# Fitting a nanobody to an acyl-CoA thioesterase

How can a binder cover exposed hydrophobic side chains while satisfying the charges and backbone groups beside them? This site on an acyl-CoA thioesterase from Phycisphaerae poses that problem: its strands mix valines with lysines, next to a loop of glycines and charged residues.

The target: MAPETKGGAAASAPTPNAPTPTRGATRVRVRYCECDSMGVAHHASYVPWLEIGRTELLRATGVSYRTLESHGVFLVIVKLDVRYRRPIRYDDVVEVRTSVVGGSRVKIEHEYELVVVERDGEVKEEAVAAAATTLACVDGEGRVKELPGWLVAEETKRPRDGETK

The starting nanobody: QVQLVESGGGLVRTGGSLRLSCAASGSLFDENIWKWYRQAPGLQREWIATILLYSPNRYASSVEGRFTGSRENEETVYLYLNNLEPEDTAVYYCEVTDLETEETYWGQGTQVTVSS

Co-folded model of the target and the binder:
Amino acid sequence: MAPETKGGAAASAPTPNAPTPTRGATRVRVRYCECDSMGVAHHASYVPWLEIGRTELLRATGVSYRTLESHGVFLVIVKLDVRYRRPIRYDDVVEVRTSVVGGSRVKIEHEYELVVVERDGEVKEEAVAAAATTLACVDGEGRVKELPGWLVAEETKRPRDGETK
Amino acid sequence: QVQLVESGGGLVRTGGSLRLSCAASGSLFDENIWKWYRQAPGLQREWIATILLYSPNRYASSVEGRFTGSRENEETVYLYLNNLEPEDTAVYYCEVTDLETEETYWGQGTQVTVSS
């Protein structure tokens, strides 16, 4: 008989085994199902690409989002902003450049730049969209809780230099 | 400051349905989380639903499959109560947590009474 647990809330948050990067890049190839009949990416397709970007940035720490959830830490989107500057097309390769830009003890703020890096077999460097998300840290019932300390953005934690080494 | 007002409660027979509304007024920042609670006479306030914008809503097991929440806009949420039972009789409250200020606001509640 497995020992009785009082829910996952008793488990400690997982700890990283690598530095916590604040920037990352991931490439995705635009699929047919992500586009309209003209081969232009549908506006809703951008949201999964943003998720890929921030999820892979977290994975670089050695702690996946699935691992956070198994320890009772859930990150939910509470704000999403996308600016569509130029069309993305079927079969483009888009690089999702993700940065942690702020937050609080309960929020993480990401910014994203979407860049077409390949189109029609040709190497490109065309910025086509910008986005931002705010994630809130919650428990399984959606009650706001503090992030693991290593996920709190440096700007939130760090006092301004007057005496700091 | 933010004020929340619930509405839509009333008397309904077992098996009936109601739609509750919760509307916010005042300076609520756009980064927020909405929840529904209820409190039956003599009991502690019970969490029943969390309304999420880009993820499936979460529900207490006692109401899952019967209650559905939705977000109408930045200032209004609904809770659809279906297949009501006498044990659903309670005052229903909405709650919003403003993530910028970290303040939590509660409504005054709306009474739901389910008769047999």

All structures and outcomes here come from a structural model and remain plausible but untested predictions. Numbering runs sequentially along each chain, without an antibody numbering scheme. Each step edits the template, meaning the best nanobody so far.

## R to Y at position 58

What happens when tyrosine replaces this CDR2 arginine?

The variant is a poorer predicted binder and is set aside. R58 rests against target F74 and G140 and hydrogen-bonds to the backbone of D139 and G140. Y58 lies along target G140, E141 and G142, which apparently fails to repay the loss of F74 and those bonds.

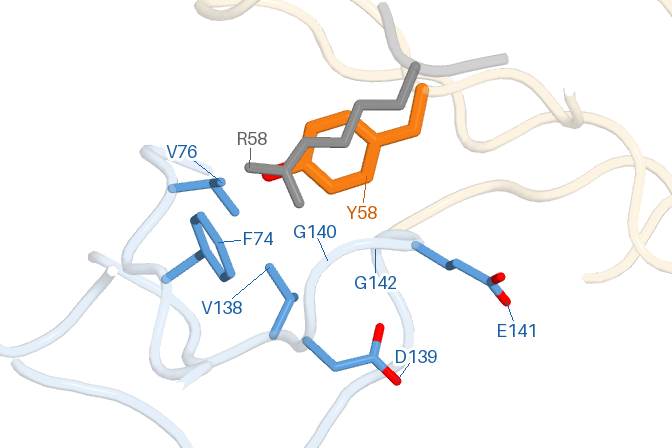
R to Y at position 58 near target F74 and D139 to G142, with the old side chain gray, the new one orange and target residues blue. In every panel, a dashed line is a polar contact in that particular model; the text goes by what most predictions agree on, which may be fewer bonds.

## K to N at position 35

How does neutral asparagine fare here in CDR1?

It gives a poorer predicted binder, so K35 stays. The edit removes a positive charge near target R143 and adds a hydrogen bond to the target's G142 backbone, while binder Y37 gains one to R143. Binder R58 loses its bond to target D139, but overall the contacts do not explain the decline.

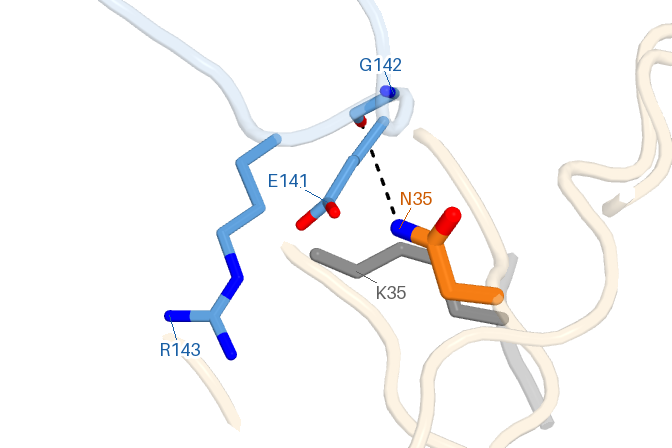
K to N at position 35, beside target E141, G142 and R143.

## I to Y at position 33

What does a ring do in place of this CDR1 isoleucine?

The result is a far poorer predicted binder, and I33 remains. Isoleucine makes a hydrophobic contact with target V78, whereas the tyrosine variant cannot be placed reliably. Its larger, more polar side chain may not fit.

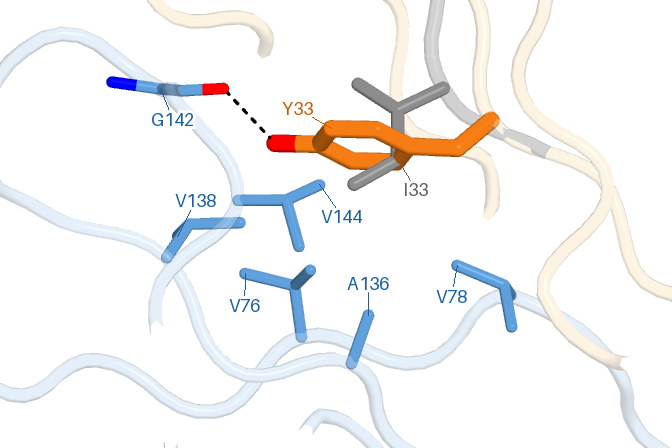
I to Y at position 33, with target V76, V78 and V138.

## E to D at position 31

What follows from shortening this CDR1 acid?

A far poorer predicted binder emerges and is discarded. E31 touches target V78, K79 and T134, hydrogen-bonds to T134 and forms a salt bridge with K107. D31 keeps only V78 and the bridge, and binder R58 loses its bond to target D139. Reach appears to matter beyond charge alone.

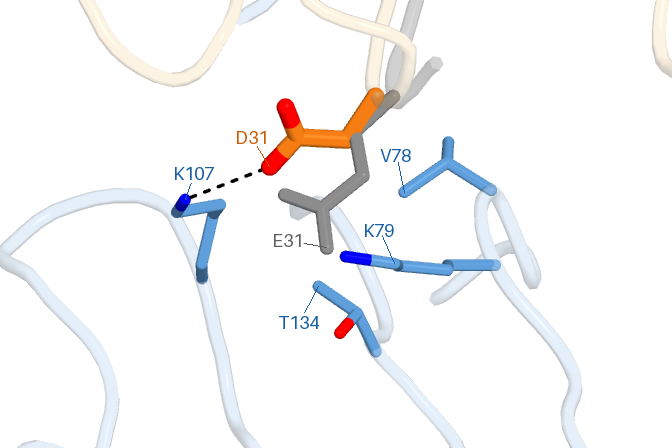
E to D at position 31, among target V78, K79, K107 and T134.

## D to E at position 30

And what follows from lengthening the neighbouring acid?

This is about as good a predicted binder, and the template keeps D30. Either acid lies against target K79 and forms a salt bridge with it, suggesting that the flexible lysine accommodates both lengths.

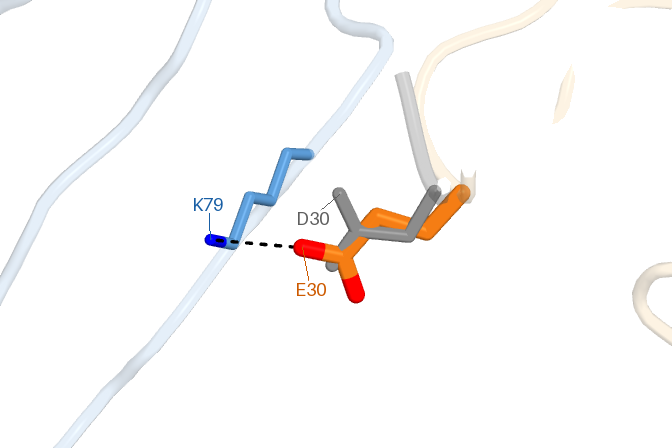
D to E at position 30, next to target K79.

## N to D at position 32, K to R at 35, R to K at 58 and L to W at 99

How do these edits across the CDRs behave together?

They make a far poorer predicted binder, and none is kept. In the template, N32 grazes target V78, K35 sits near target R143, R58 bonds to the target loop, and L99 nestles among target V78, K107, A136 and V144. The variant has no dependable placement. Tryptophan's bulk is a possible cause, but no edit is isolated.

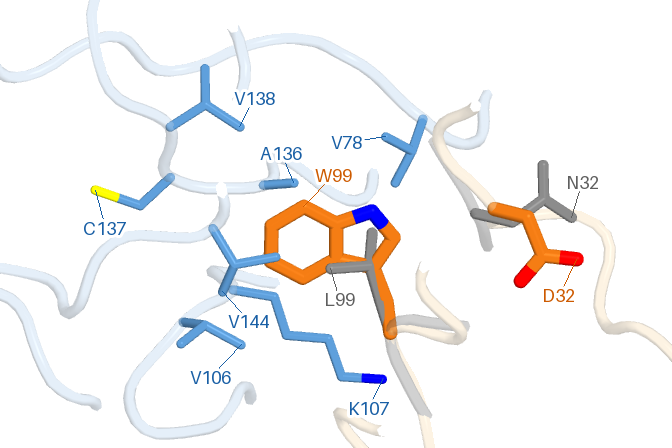
L to W at position 99 and N to D at position 32, with target V78, K107, A136 and V144.

## Y to V at position 54

How does valine compare with this CDR2 tyrosine?

The valine design is a far poorer predicted binder, so Y54 stays. Tyrosine lies against target I77 and L80; with valine, the binding arrangement becomes uncertain. Valine is hydrophobic but probably too short to cover that surface.

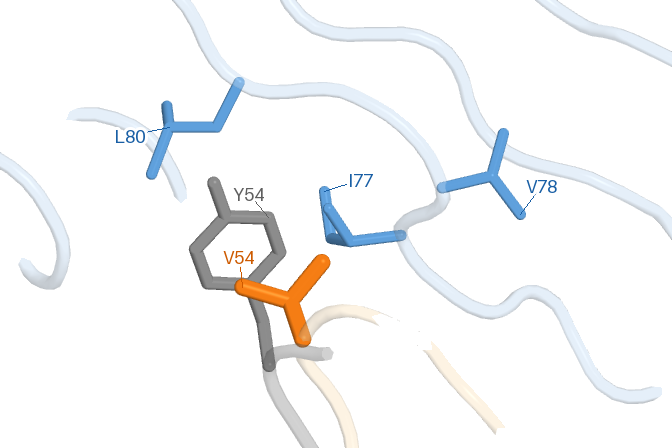
Y to V at position 54, near target I77, V78 and L80.

## D to Y at position 30

What comes of trading this acid for a ring?

The trade yields a poorer predicted binder and is dropped. Y30 still touches target K79 but cannot form the salt bridge. Since glutamate keeps the bridge and is tolerated, negative charge seems to be the useful feature.

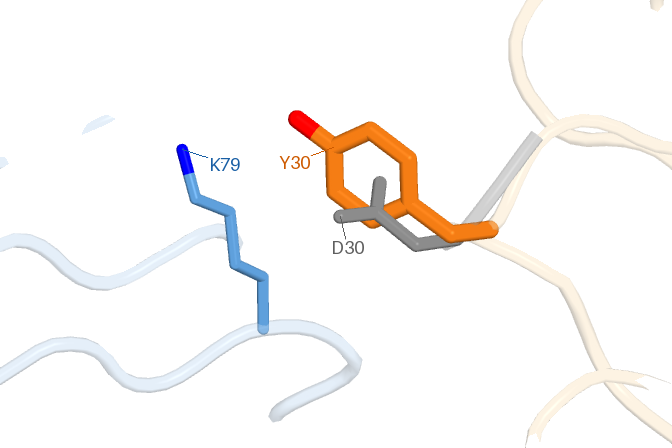
D to Y at position 30, beside target K79.

## E to L at position 31, I to N at 33, R to K at 58 and L to F at 99

Where does this combination leave the design?

It is a far poorer predicted binder, and the template stands. Binder E31, I33 and L99 all originally meet target V78, while R58 holds the target loop. After the edits, the model settles on no trustworthy arrangement. Charge, polarity and size change together, so the blame cannot be assigned.

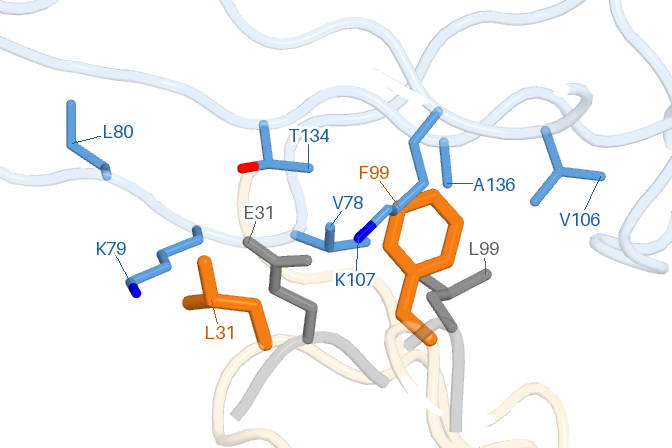
E to L at position 31 and L to F at position 99, overlaid on the template's pose near target V78, K79 and K107.

## Y to W at position 54

What does a larger aromatic side chain do here?

Tryptophan produces a far poorer predicted binder and is not adopted. Where Y54 sits on target I77 and L80, W54 has no reliable placement. With valine also faring badly, the position appears to select for shape more than hydrophobicity.

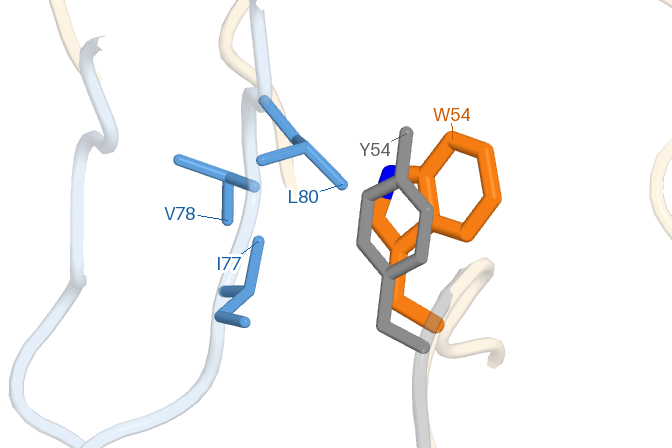
Y to W at position 54, with target I77, V78 and L80.

## R to F at position 58

How does phenylalanine compare with arginine?

This variant is a better predicted binder and becomes the template. F58 gives up arginine's backbone hydrogen bonds, keeps target F74 and G140, and adds V76, V138, E141 and G142. Binder S55 now touches target V76 and bonds to the I77 backbone, although binder T97 and L99 lose target V144 and A136, respectively. Lacking tyrosine's hydroxyl may let this ring settle into the hydrophobic patch that Y58 misses.

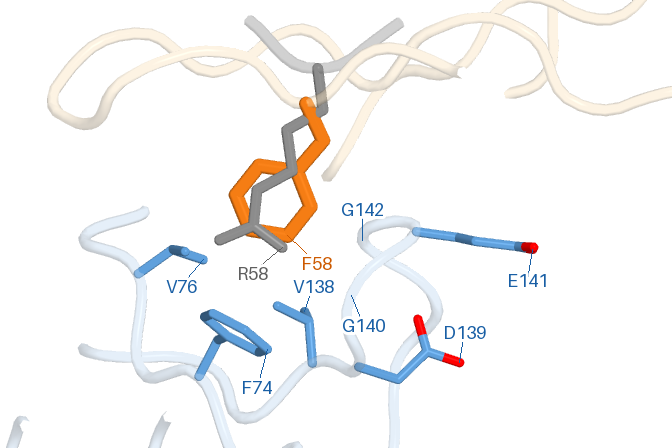
R to F at position 58, among target F74, V76 and V138 to G142.

## Y to M at position 54

What if a flexible chain replaces the ring?

The design becomes a far poorer predicted binder, so Y54 is retained. In this template, tyrosine spans target I77 through L80, while methionine meets only I77 and L80. Binder S55 loses its backbone bond, and both S55 and F58 lose target V76. New contacts from binder L53 to target V78 and binder L99 to target A136 apparently cannot compensate. Tyrosine may help seat CDR2 as a whole.

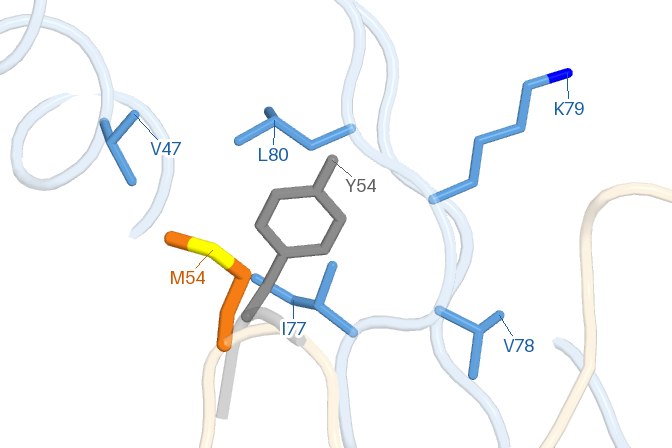
Y to M at position 54, near target V47 and I77 to L80.

## E to M at position 31

How does an uncharged side chain of similar length fare?

Methionine makes a far poorer predicted binder, and E31 stays. M31 still touches target V78, K79 and T134, but loses the K107 salt bridge and T134 hydrogen bond. Binder D30 sits less closely against target K79, while binder L99 gains target A136 and bonds through its backbone to K107. The lost polar interactions plausibly outweigh these gains.

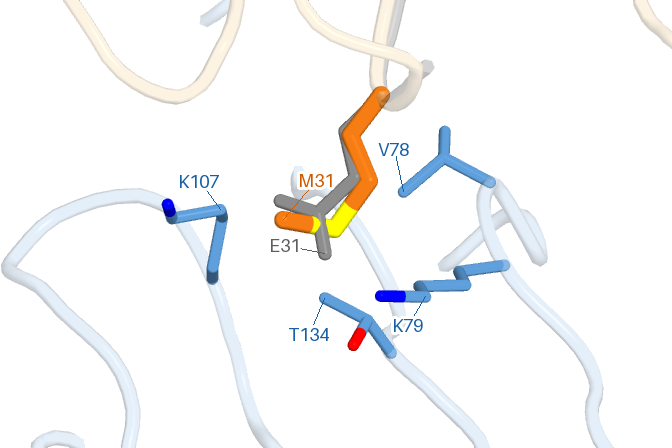
E to M at position 31, with target V78, K79, K107 and T134.

## L to R at position 99

What happens when arginine replaces this CDR3 leucine?

The edit gives a far poorer predicted binder, so L99 is kept. Leucine rests on target V78 and V144, while the arginine variant cannot be positioned with confidence. A positive charge probably suits neither those valines nor the nearby target K107.

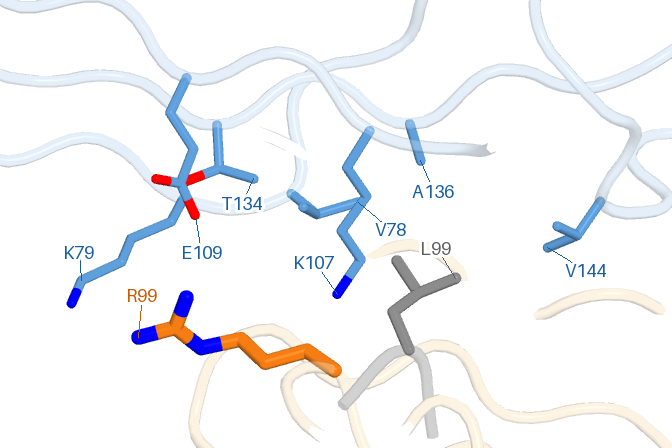
L to R at position 99, near target V78, K107, A136 and V144.

## F to S at position 29, E to I at 31, F to W at 58 and E to D at 100

What is the net effect of these edits?

The variant is a comparable predicted binder, leaving the template unchanged. Position 29 has no lasting contact either way, W58 meets the same residues as F58, and D100 preserves the salt bridge to target K107. I31 keeps only target V78 and K79. Binder D30 loses target K79, and binder S55 loses target V76.

In exchange, binder K35 and T97 reach target G142 and V144, respectively, and the binder's L99 backbone bonds to target K107. E31 is thus replaceable in this combination, though what compensates is unclear.

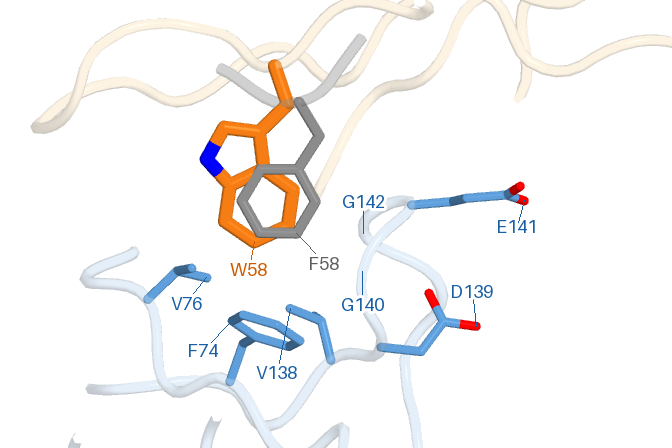
F to W at position 58, among target F74, V76 and V138 to G142.

## L to F at position 52

What does a ring do in place of this CDR2 leucine?

It makes a better predicted binder, and F52 is carried forward. Both side chains touch target V76, and binder F58 now loses its own contact with that valine. The ring may cover V76 more fully, but the contacts alone do not account for the gain.

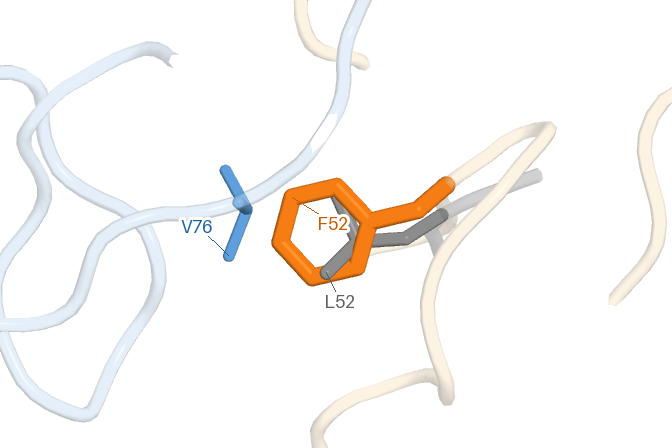
L to F at position 52, beside target V76.

## F to S at position 29, W to M at 34, S to D at 55 and T to S at 104

How does the design respond to this set of edits?

A better predicted binder results, and all four edits enter the template. Positions 29 and 34 in CDR1 and 104 in CDR3 make no persistent contact with the target, before or after. D55, like serine, touches target V76 and bonds to the I77 backbone. Elsewhere, binder L99 gains target A136 and binder E102 reaches target V106, while binder F58 loses target V138. The loops may have shifted subtly, but no single edit can be credited.

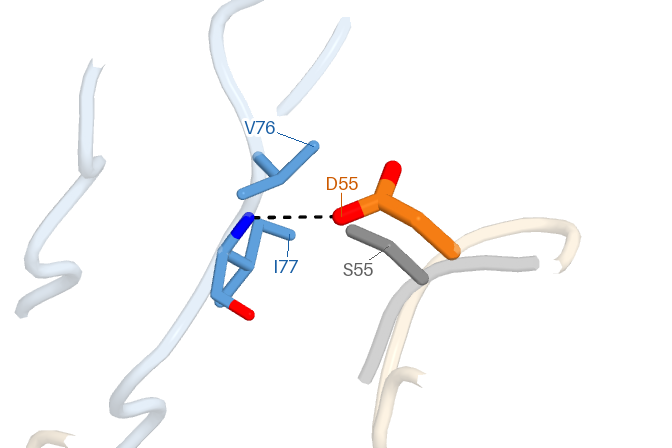
S to D at position 55, with target V76 and I77.

## T to H at position 50

How does histidine compare with this CDR2 threonine?

The histidine design is a far poorer predicted binder, and T50 remains. Threonine hydrogen-bonds to the backbone of target E141 and sits against G142. With histidine the placement becomes uncertain, perhaps because a ring cannot fit so close to the target loop.

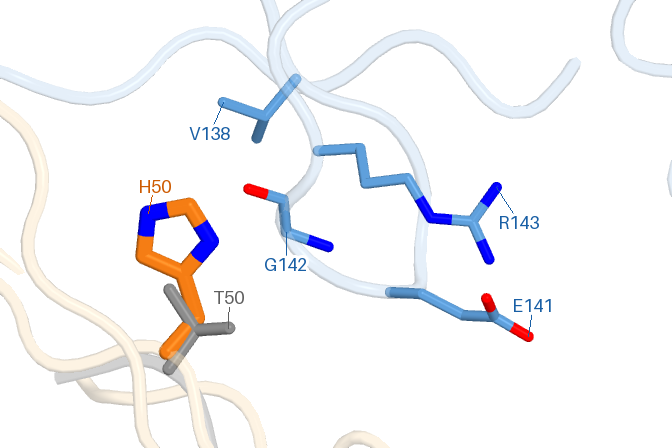
T to H at position 50, near target V138 and E141 to R143.

## What this target wants from a binder

The best design is a far better predicted binder than the start, with a confidently modelled interface. Its new residues are S29, M34, F52, D55, F58 and S104.

Its sequence: QVQLVESGGGLVRTGGSLRLSCAASGSLSDENIMKWYRQAPGLQREWIATIFLYDPNFYASSVEGRFTGSRENEETVYLYLNNLEPEDTAVYYCEVTDLETEESYWGQGTQVTVSS

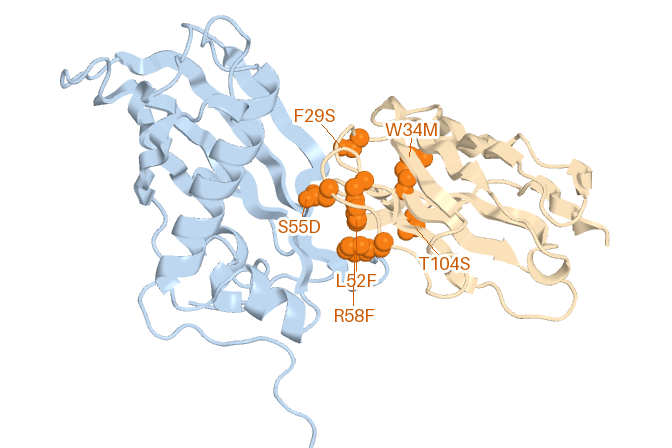
The final complex, with the target pale blue, the binder pale orange and side chains that differ from the start as orange spheres.

The predictions favor closely fitted hydrophobic contacts at the centre. In CDR2, that means F52 on target V76, Y54 along target I77 to L80, and F58 between target F74 and the G140 to G142 loop. Aliphatic I33 and L99 cover target V78 and its neighbours.

Around them, the predictions favor an acid of either length at position 30 for target K79, glutamate at 31 to reach both target K107 and T134, and a compact T50 bonding to the target loop. Binder E100 also pairs with target K107, while binder W47 and D55 bond to the target backbone.

They disfavor added bulk at 33 or 50, arginine at 99, asparagine at 35, tyrosine at 58, every tested replacement of Y54, and loss of the acid at 30 or 31 as a lone edit.